# Reshaping a nanobody against an RloB domain-containing protein

The nanobody covered a largely helical surface of an RloB domain-containing protein, where charged side chains lay beside a hydrophobic patch and the chain's C-terminal tail. All structures and outcomes here reflect a computer prediction of that interface, not a laboratory measurement.

Target sequence: MAKRKPTNKYYFSVEGETEQWYLKWLQDLINNMEQSVCKVSIDCPVKKNPLKHAKSLTVTKKIEVYHFFDYESDDPVHVQGFQTVMDNMKKAEQLGKQIKYKSGYSNFTFDLWIILHMADCNAPYVHRKHYLIPINKFFGEKFENMDEYKHEENYKRCLNKMNLTNVIDAIERARNIMKKNQENGCIMHQYKGYQYYKENPALSAWEAIEKILSDCKLL

Starting nanobody: QVQLQESGGGLVQAGGSLRLSCAASEHTDSLRALGWFRQAPGKEREFVAAILARYDTTYYADSVKGRFTISRDNAKRTQYLQMSSLKPEDTAVYYCAAAKGVLGRRLPSVYDYWGQGTQVTVSS

Backbone model:
Amino acid sequence: MAKRKPTNKYYFSVEGETEQWYLKWLQDLINNMEQSVCKVSIDCPVKKNPLKHAKSLTVTKKIEVYHFFDYESDDPVHVQGFQTVMDNMKKAEQLGKQIKYKSGYSNFTFDLWIILHMADCNAPYVHRKHYLIPINKFFGEKFENMDEYKHEENYKRCLNKMNLTNVIDAIERARNIMKKNQENGCIMHQYKGYQYYKENPALSAWEAIEKILSDCKLL
Amino acid sequence: QVQLQESGGGLVQAGGSLRLSCAASEHTDSLRALGWFRQAPGKEREFVAAILARYDTTYYADSVKGRFTISRDNAKRTQYLQMSSLKPEDTAVYYCAAAKGVLGRRLPSVYDYWGQGTQVTVSS
């Protein structure tokens, strides 16, 4: 009788469908890998408000939830929006449900994380359209704009051109970005216990992915 | 064909330090991960540490975190395992290993090349 792998459950709240498609793609990729010591179950609803998401959860033991969101710019309106998300994450921890809410931010967009699967990205892109060039180059596509890339069929087609080696490379590249920010003397800002760099590029979304792969002994 | 040769093993008292070296031939530049494993008598080979070749990201078994450090010198094609605060439980044959991929680097089965091993004995 073949022995079934244990299943580990991971919790996310994400702000858009592209993040959800990515995480479900990752789940499928891991679960088809014989070398993985685990199956994974990734719960990643689109919930822009972490507090409302936390109120809807039934929690029987301590869990961690990563929120994927963007530090879009230093513009005060964008900074206020970023801080409001972190306010709600902290409030979610205070519901008495044994929830730890962790930051999976990207500066300045989740598209950075996707690019890191295929190449280093050390230069600060200042406009979302600049990500289109490396997207088209690395996926062999001719999208006219980022909205076209982000249509479900197109986005998933691009995801399916990648594998777990690309994910591991992305983790290393993200770690190196954060290391360079520290070595360059960038200031680690803090807001209600959540830390982040305002410098572009920077991100913490990779930390959740690293944990999943490590738990599966794929790292 | 890559050949790996360990050196630096020996007898050391508990609490002591030892540095293992592993020299690689220059026959391939396709290596993505370098690792150390150990095997005590009657036990399976277990993961100790790994270093990824691109950015020198390091990973350790929980039993050695804070005591062991893996590093490498690209110019010499040599990797090192610095062992400190050694315990009798660290007694084993230590093997260096190298892999062409980065996937599953805690698992011996994913490593393509292995050294012949060097004995480390920690006396109480």
């Amino acid at each position: 009788m073949a022995k079934r792998k244990p299943t580990n459950k991971y919790y996310f709240s994400v702000e858009g469908e592209t993040e959800q498609w990515y995480l479900k793609w990752l789940q499928d990729l891991i679960n088809n890998m014989e070398q993985s010591v685990c199956k994974v179950s990734i719960d990643c609803p689109v919930k822009k408000n972490p507090l409302k998401h936390a109120k809807s959860l039934t929690v029987t033991k301590k869990i961690e939830v990563y929120h994927f969101f963007d530090y879009e710019s230093d513009d005060p309106v964008h900074v206020q929006g970023f801080q409001t998300v972190m306010d709600n994450m902290k409030k979610a921890e205070q519901l008495g449900k044994q929830i730890k809410y962790k930051s999976g931010y990207s500066n300045f967009t989740f598209d950075l994380w996707i690019i890191l699967h295929m190449a280093d990205c050390n230069a600060p892109y200042v406009h979302r359209k600049h990500y289109l060039i490396p997207i088209n180059k690395f996926f062999g596509e001719k999208f006219e704009n980022m909205d076209e890339y982000k249509h479900e069929e197109n986005y998933k087609r691009c995801l399916n051109k990648m594998n777990l080696t690309n994910v591991i490379d992305a983790i290393e590249r993200a770690r190196n970005i954060m290391k360079k920010n520290q070595e360059n003397g960038c200031i680690m800002h803090q807001y209600k216990g959540y830390q982040y760099y305002k410098e572009n590029p920077a991100l913490s979304a990779w930390e959740a992915i690293e944990k999943i792969l490590s738990d599966c002994k794929l790292l | 064909q890559v050949q790996l040769q360990e050196s630096g093993g020996g007898l050391v008292q508990a609490g002591g330090s030892l540095r293992l070296s592993c020299a690689a031939s220059e026959h391939t530049d396709s290596l993505r991960a370098l690792g150390w494993f150990r095997q005590a008598p009657g036990k399976e080979r277990e993961f100790v540490a790994a270093i990824l070749a691109r950015y020198d990201t390091t990973y350790y078994a929980d039993s050695v975190k804070g005591r062991f450090t893996i590093s490498r010198d690209n110019a010499k094609r040599t990797q090192y395992l610095q062992m400190s605060s050694l315990k009798p439980e660290d007694t084993a044959v230590y093997y260096c290993a190298a892999a062409k991929g980065v996937l599953g680097r805690r698992l011996p089965s994913v490593y393509d090349y292995w050294g012949q091993g060097t004995q480390v004995t920690v006396s109480s």

Numbering is sequential along each chain, without an antibody scheme.

At the start, the binder's CDR1 and CDR2 loops faced the target's charged residues, including D169, E172 and R175. CDR3 met the target's L164 and I168 and ran along its tail at L218 and L219.

## The charged helix and the hydrophobic patch

The first mutant, R to Y at position 32 and Y to I at position 55, ranked far lower than the starting design. Binder R32 had formed a salt bridge with target D169, while Y55 had hydrogen-bonded to target D120 and rested against E172, R173 and N176. The mutant could not be placed reliably. Losing either the charge or the hydroxyl-bearing ring may have been responsible.

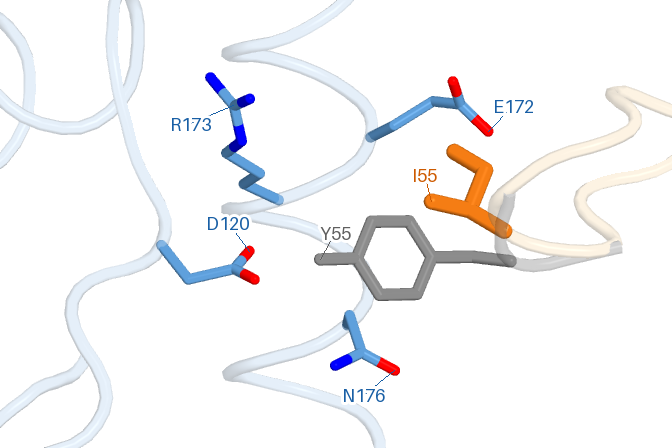
Y to I at position 55, overlaid on the earlier pose, with the old side chain gray, the new one orange and target D120, E172, R173 and N176 blue. In every panel, a dashed line is a polar contact in that particular model; some don't hold up in repeat predictions, and the text doesn't count them.

Combining Y to T at position 55, G to Y at position 104 and R to Y at position 106 was predicted to diminish binding greatly. No dependable complex emerged. Threonine kept a hydroxyl but was probably too short to reach target D120. Binder G104 had made a backbone hydrogen bond with target L218, a close approach that a bulky ring might obstruct.

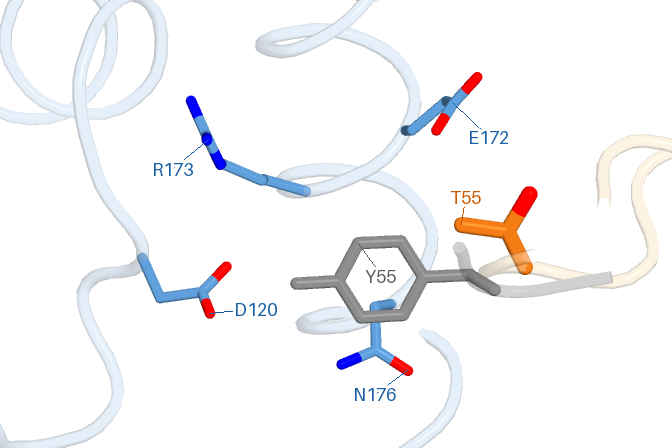
Y to T at position 55, beside target D120, E172, R173 and N176.

Predicted binding was sharply reduced by Y to V at position 55, L to S at position 103 and R to L at position 106. Binder L103 had nestled among target M33, L164, I168 and L218, a poor setting for small, polar serine. Leucine also lacked the side-chain donors with which R106 could bond to the backbone of target L219. These were only possible causes, since the mutant's placement was uncertain.

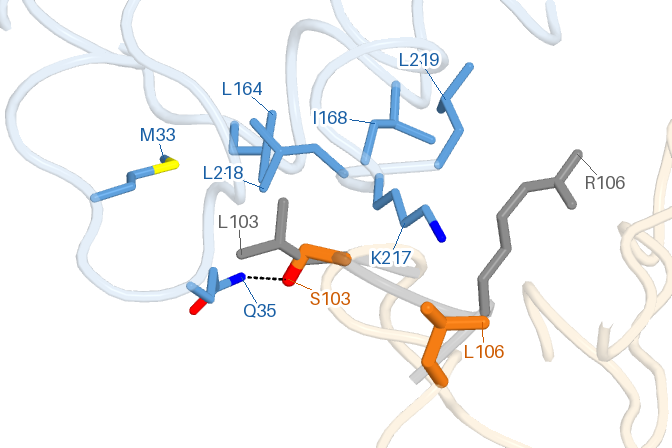
L to S at position 103 and R to L at position 106, with target M33, L164, I168, L218 and L219.

A mutant with R to N at position 54, Y to R at position 55 and V to Y at position 102 ranked far lower. Its binding mode was unresolved. It removed a positive charge near target R173 but introduced another next door, which may have renewed the repulsion. Tyrosine might also have crowded target I168, where binder V102 had rested.

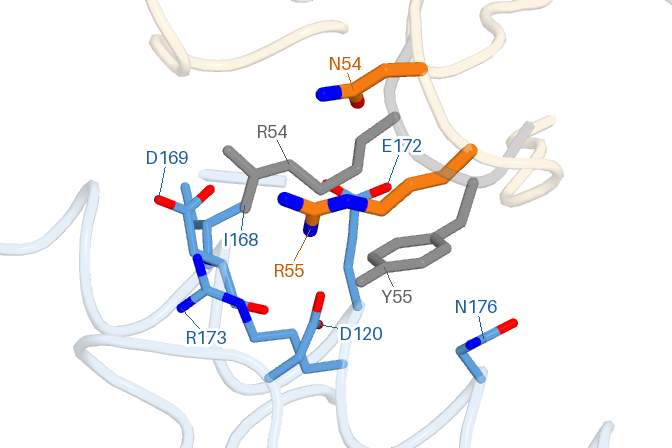
Y to R at position 55 and R to N at position 54, overlaid on the earlier pose, near target D120, D169, E172 and R173.

## CDR2 around the target's E172

Together, T to E at position 57 and R to K at position 105 were predicted to be harmful. Binder E57 still touched target R175 but lost threonine's hydrogen bond to E172, while K105 preserved the contact with target L219. A new salt bridge from binder R54 to target E172 and a hydrogen bond from binder Y59 to target R175 did not compensate. Placing an acid near the acidic E172 was a plausible cost.

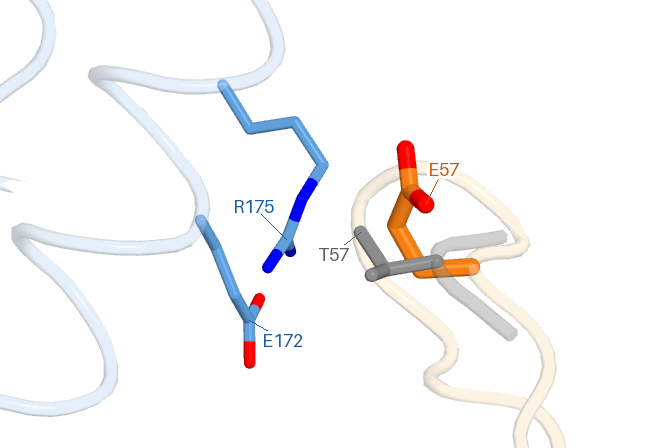
T to E at position 57, with target E172 and R175.

The replacements L to I at position 52, Y to G at position 59 and R to F at position 106 greatly reduced predicted binding. The nanobody had no convincing placement. Glycine removed the side chain that had hydrogen-bonded to target E210, and a phenylalanine ring could not reproduce arginine's bond to target L219. Isoleucine's different branching may also have disturbed packing against target E172.

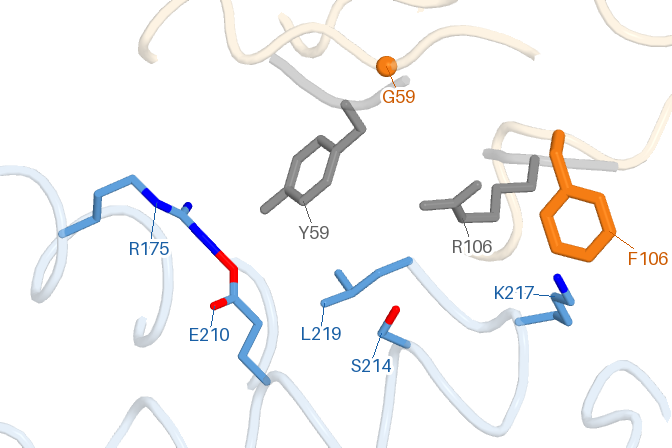
R to F at position 106 and Y to G at position 59, near target R175, E210, S214, K217 and L219.

With L to R at position 52 and R to L at position 54, the design ranked lower. Locally the chemistry looked reasonable: binder R52 formed a salt bridge with target E172 and touched I168, while L54 lay against target D169 and E172. However, binder R106 lost its hydrogen bond and packing with target L219, suggesting that a gain on the helix was outweighed at the tail.

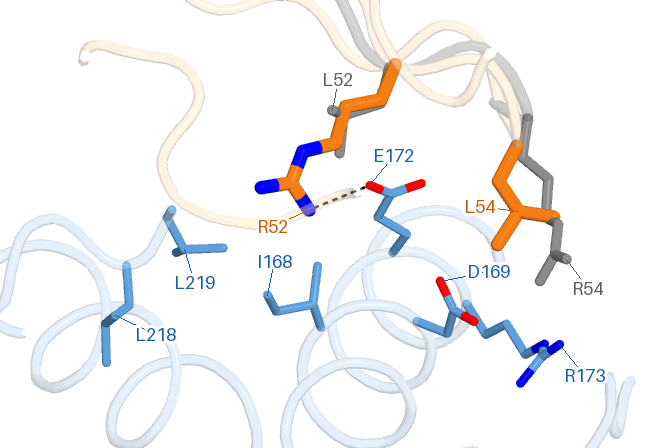
L to R at position 52 and R to L at position 54, with target I168, D169, E172, R173 and L219.

Changing Y to Q at position 55, V to L at position 102 and G to L at position 104 was predicted to be very harmful. Its contacts could not be assigned with confidence. Glutamine offered hydrogen bonding without tyrosine's broad ring, and the leucines may have crowded CDR3. The starting design remained the running best.

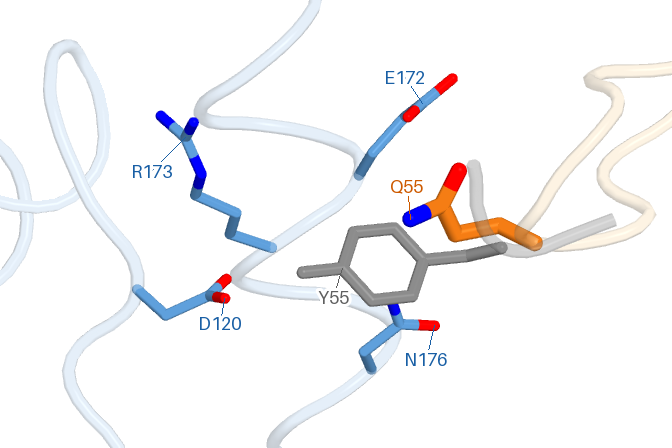
Y to Q at position 55, among target D120, E172, R173 and N176.

## CDR3 along the target's tail

The mutant carrying L to I at position 103, R to L at position 105 and L to R at position 107 ranked far higher and became the running best. Binder L107 had only grazed target Q35, whereas R107 packed against it and hydrogen-bonded to the backbones of target Q35 and K217. Arginine's reach and donor groups suit exposed backbone carbonyls.

Binder L105 kept the contact with target L219, now pairing leucine with leucine, and binder Y59 also settled against L219. Meanwhile, I103 retained target M33 and L164 but lost I168 and L218. The new hydrogen bonds offered an appealing explanation, although no replacement was tested alone.

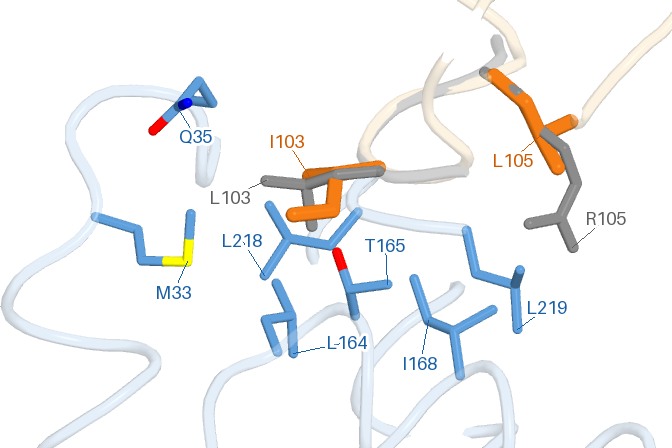
L to I at position 103 and R to L at position 105, with target M33, L164, I168, L218 and L219.

On this new background, Y to V at position 55 and R to K at position 107 were predicted to diminish binding severely. No trustworthy arrangement remained. Lysine kept the charge but might not have bridged target Q35 and K217 as arginine had. Losing tyrosine's contacts could equally have explained the drop.

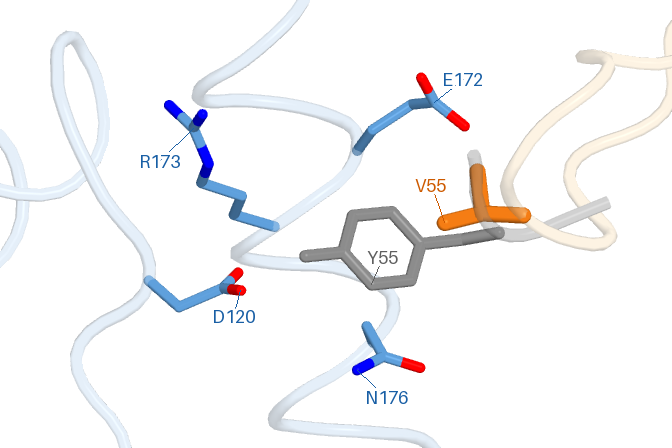
Y to V at position 55, overlaid on the earlier pose, beside target D120, E172, R173 and N176.

## The helix face, the tail and their surroundings

Predicted binding was improved by T to V at position 57 and S to E at position 109, and both were carried forward. Binder V57 gave up the hydrogen bond to target E172 but packed against both E172 and R175, whose carbon stems can accommodate a nonpolar neighbor. Position 109 had no consistent target contact before or after.

Elsewhere, binder R32 gained a salt bridge to target E172, Y55 a backbone hydrogen bond to target K179, and Y59 packing against target E210. Binder R107 stopped packing against target Q35. The loops may have settled into a better overall fit.

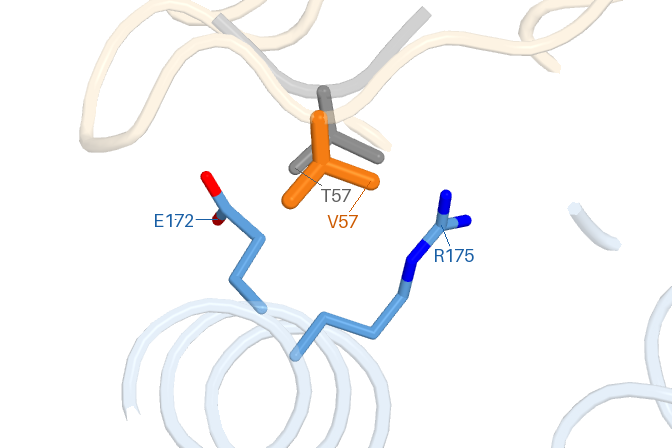
T to V at position 57, beside target E172 and R175.

Introducing R to L at position 32, G to R at position 104 and R to P at position 106 gave a mutant that ranked far lower than the running best. Its position on the target was uncertain. Leucine could not maintain the salt bridges to target D169 and E172. Replacing flexible glycine and adding rigid proline may also have distorted the stretch bonded to target L218 and L219.

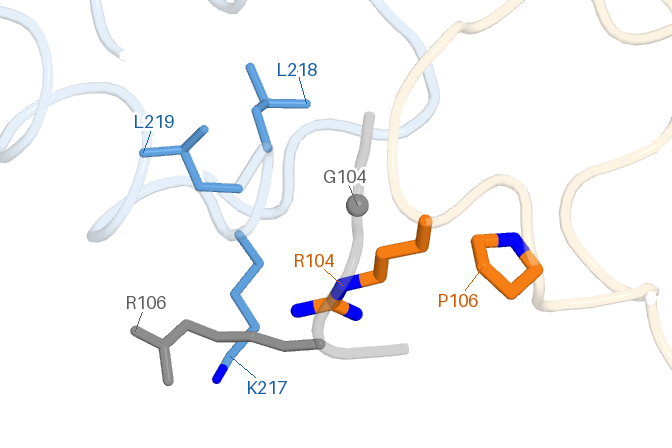
G to R at position 104 and R to P at position 106, along target K217, L218 and L219.

The combination of A to V at position 33, L to M at position 52 and A to L at position 99 was predicted to boost binding and became the running best. Binder M52 lay against target E172 as leucine had, and binder positions 33 and 99 still made no persistent target contact. Binder V102 gained contact with target T165, while Y55 and R106 lost packing against target R173 and L219, respectively. These contacts did not clearly explain the gain.

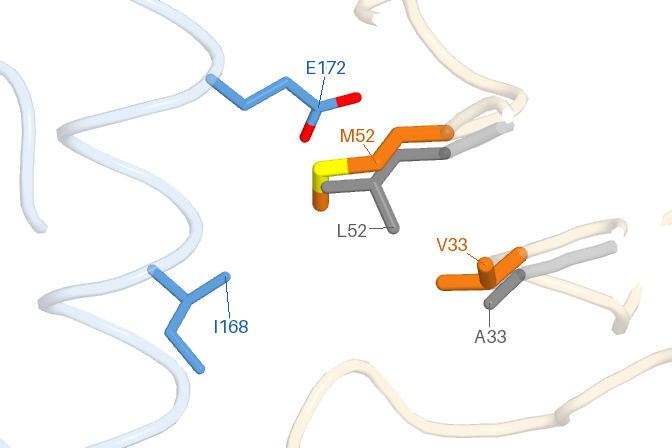
L to M at position 52 and A to V at position 33, with target I168 and E172.

A mutant with D to Q at position 56, L to F at position 105 and R to G at position 107 ranked lower and was set aside. Binder Q56 lost aspartate's faint contact with target K179, and F105 stayed against target L219. Binder R106 regained packing on L219, while R54 lost its packing on target E172. Glycine abandoned the hydrogen bonds to target Q35 and K217, perhaps the main cost.

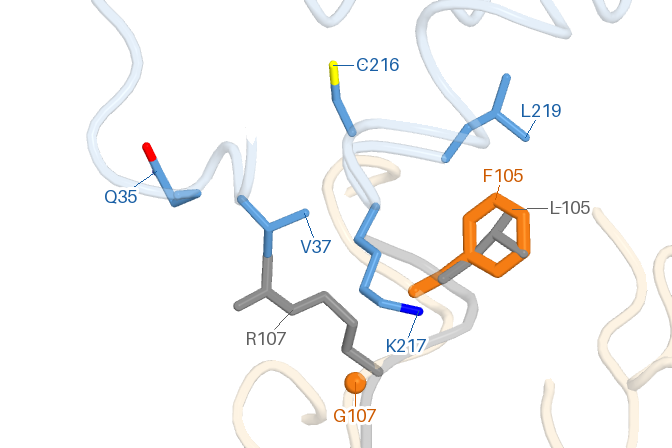
R to G at position 107 and L to F at position 105, near target Q35, V37, C216, K217 and L219.

## The whole interface

The best design overall carried V33, M52, V57, L99, I103, L105, R107 and E109. It ranked far higher than the start, with a confidently predicted interface.

Final nanobody: QVQLQESGGGLVQAGGSLRLSCAASEHTDSLRVLGWFRQAPGKEREFVAAIMARYDVTYYADSVKGRFTISRDNAKRTQYLQMSSLKPEDTAVYYCAALKGVIGLRRPEVYDYWGQGTQVTVSS

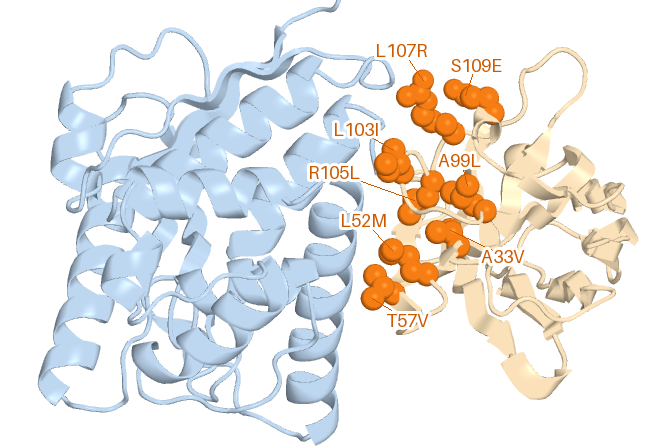
The final complex, with the target pale blue, the binder pale orange and side chains that differ from the start as orange spheres.

On the charged face, the predictions favored binder arginines at 32 and 54 opposite target D169 and E172, nonpolar residues at 52 and 57, and tyrosines at 55 and 59 reaching target D120 and E210. In CDR3, they favored aliphatic side chains at 102, 103 and 105, glycine at 104, and arginines at 106 and 107 bonding to the target's backbone.

They disfavored mutants that added a charge at binder position 52 or 57, or removed R32, Y59 or R107. Every mutant replacing Y55, G104 or R106 ranked far lower. Because replacements always came in groups, these were positions to protect rather than individually proven requirements. The favored designs held the target's helix and tail at the same time.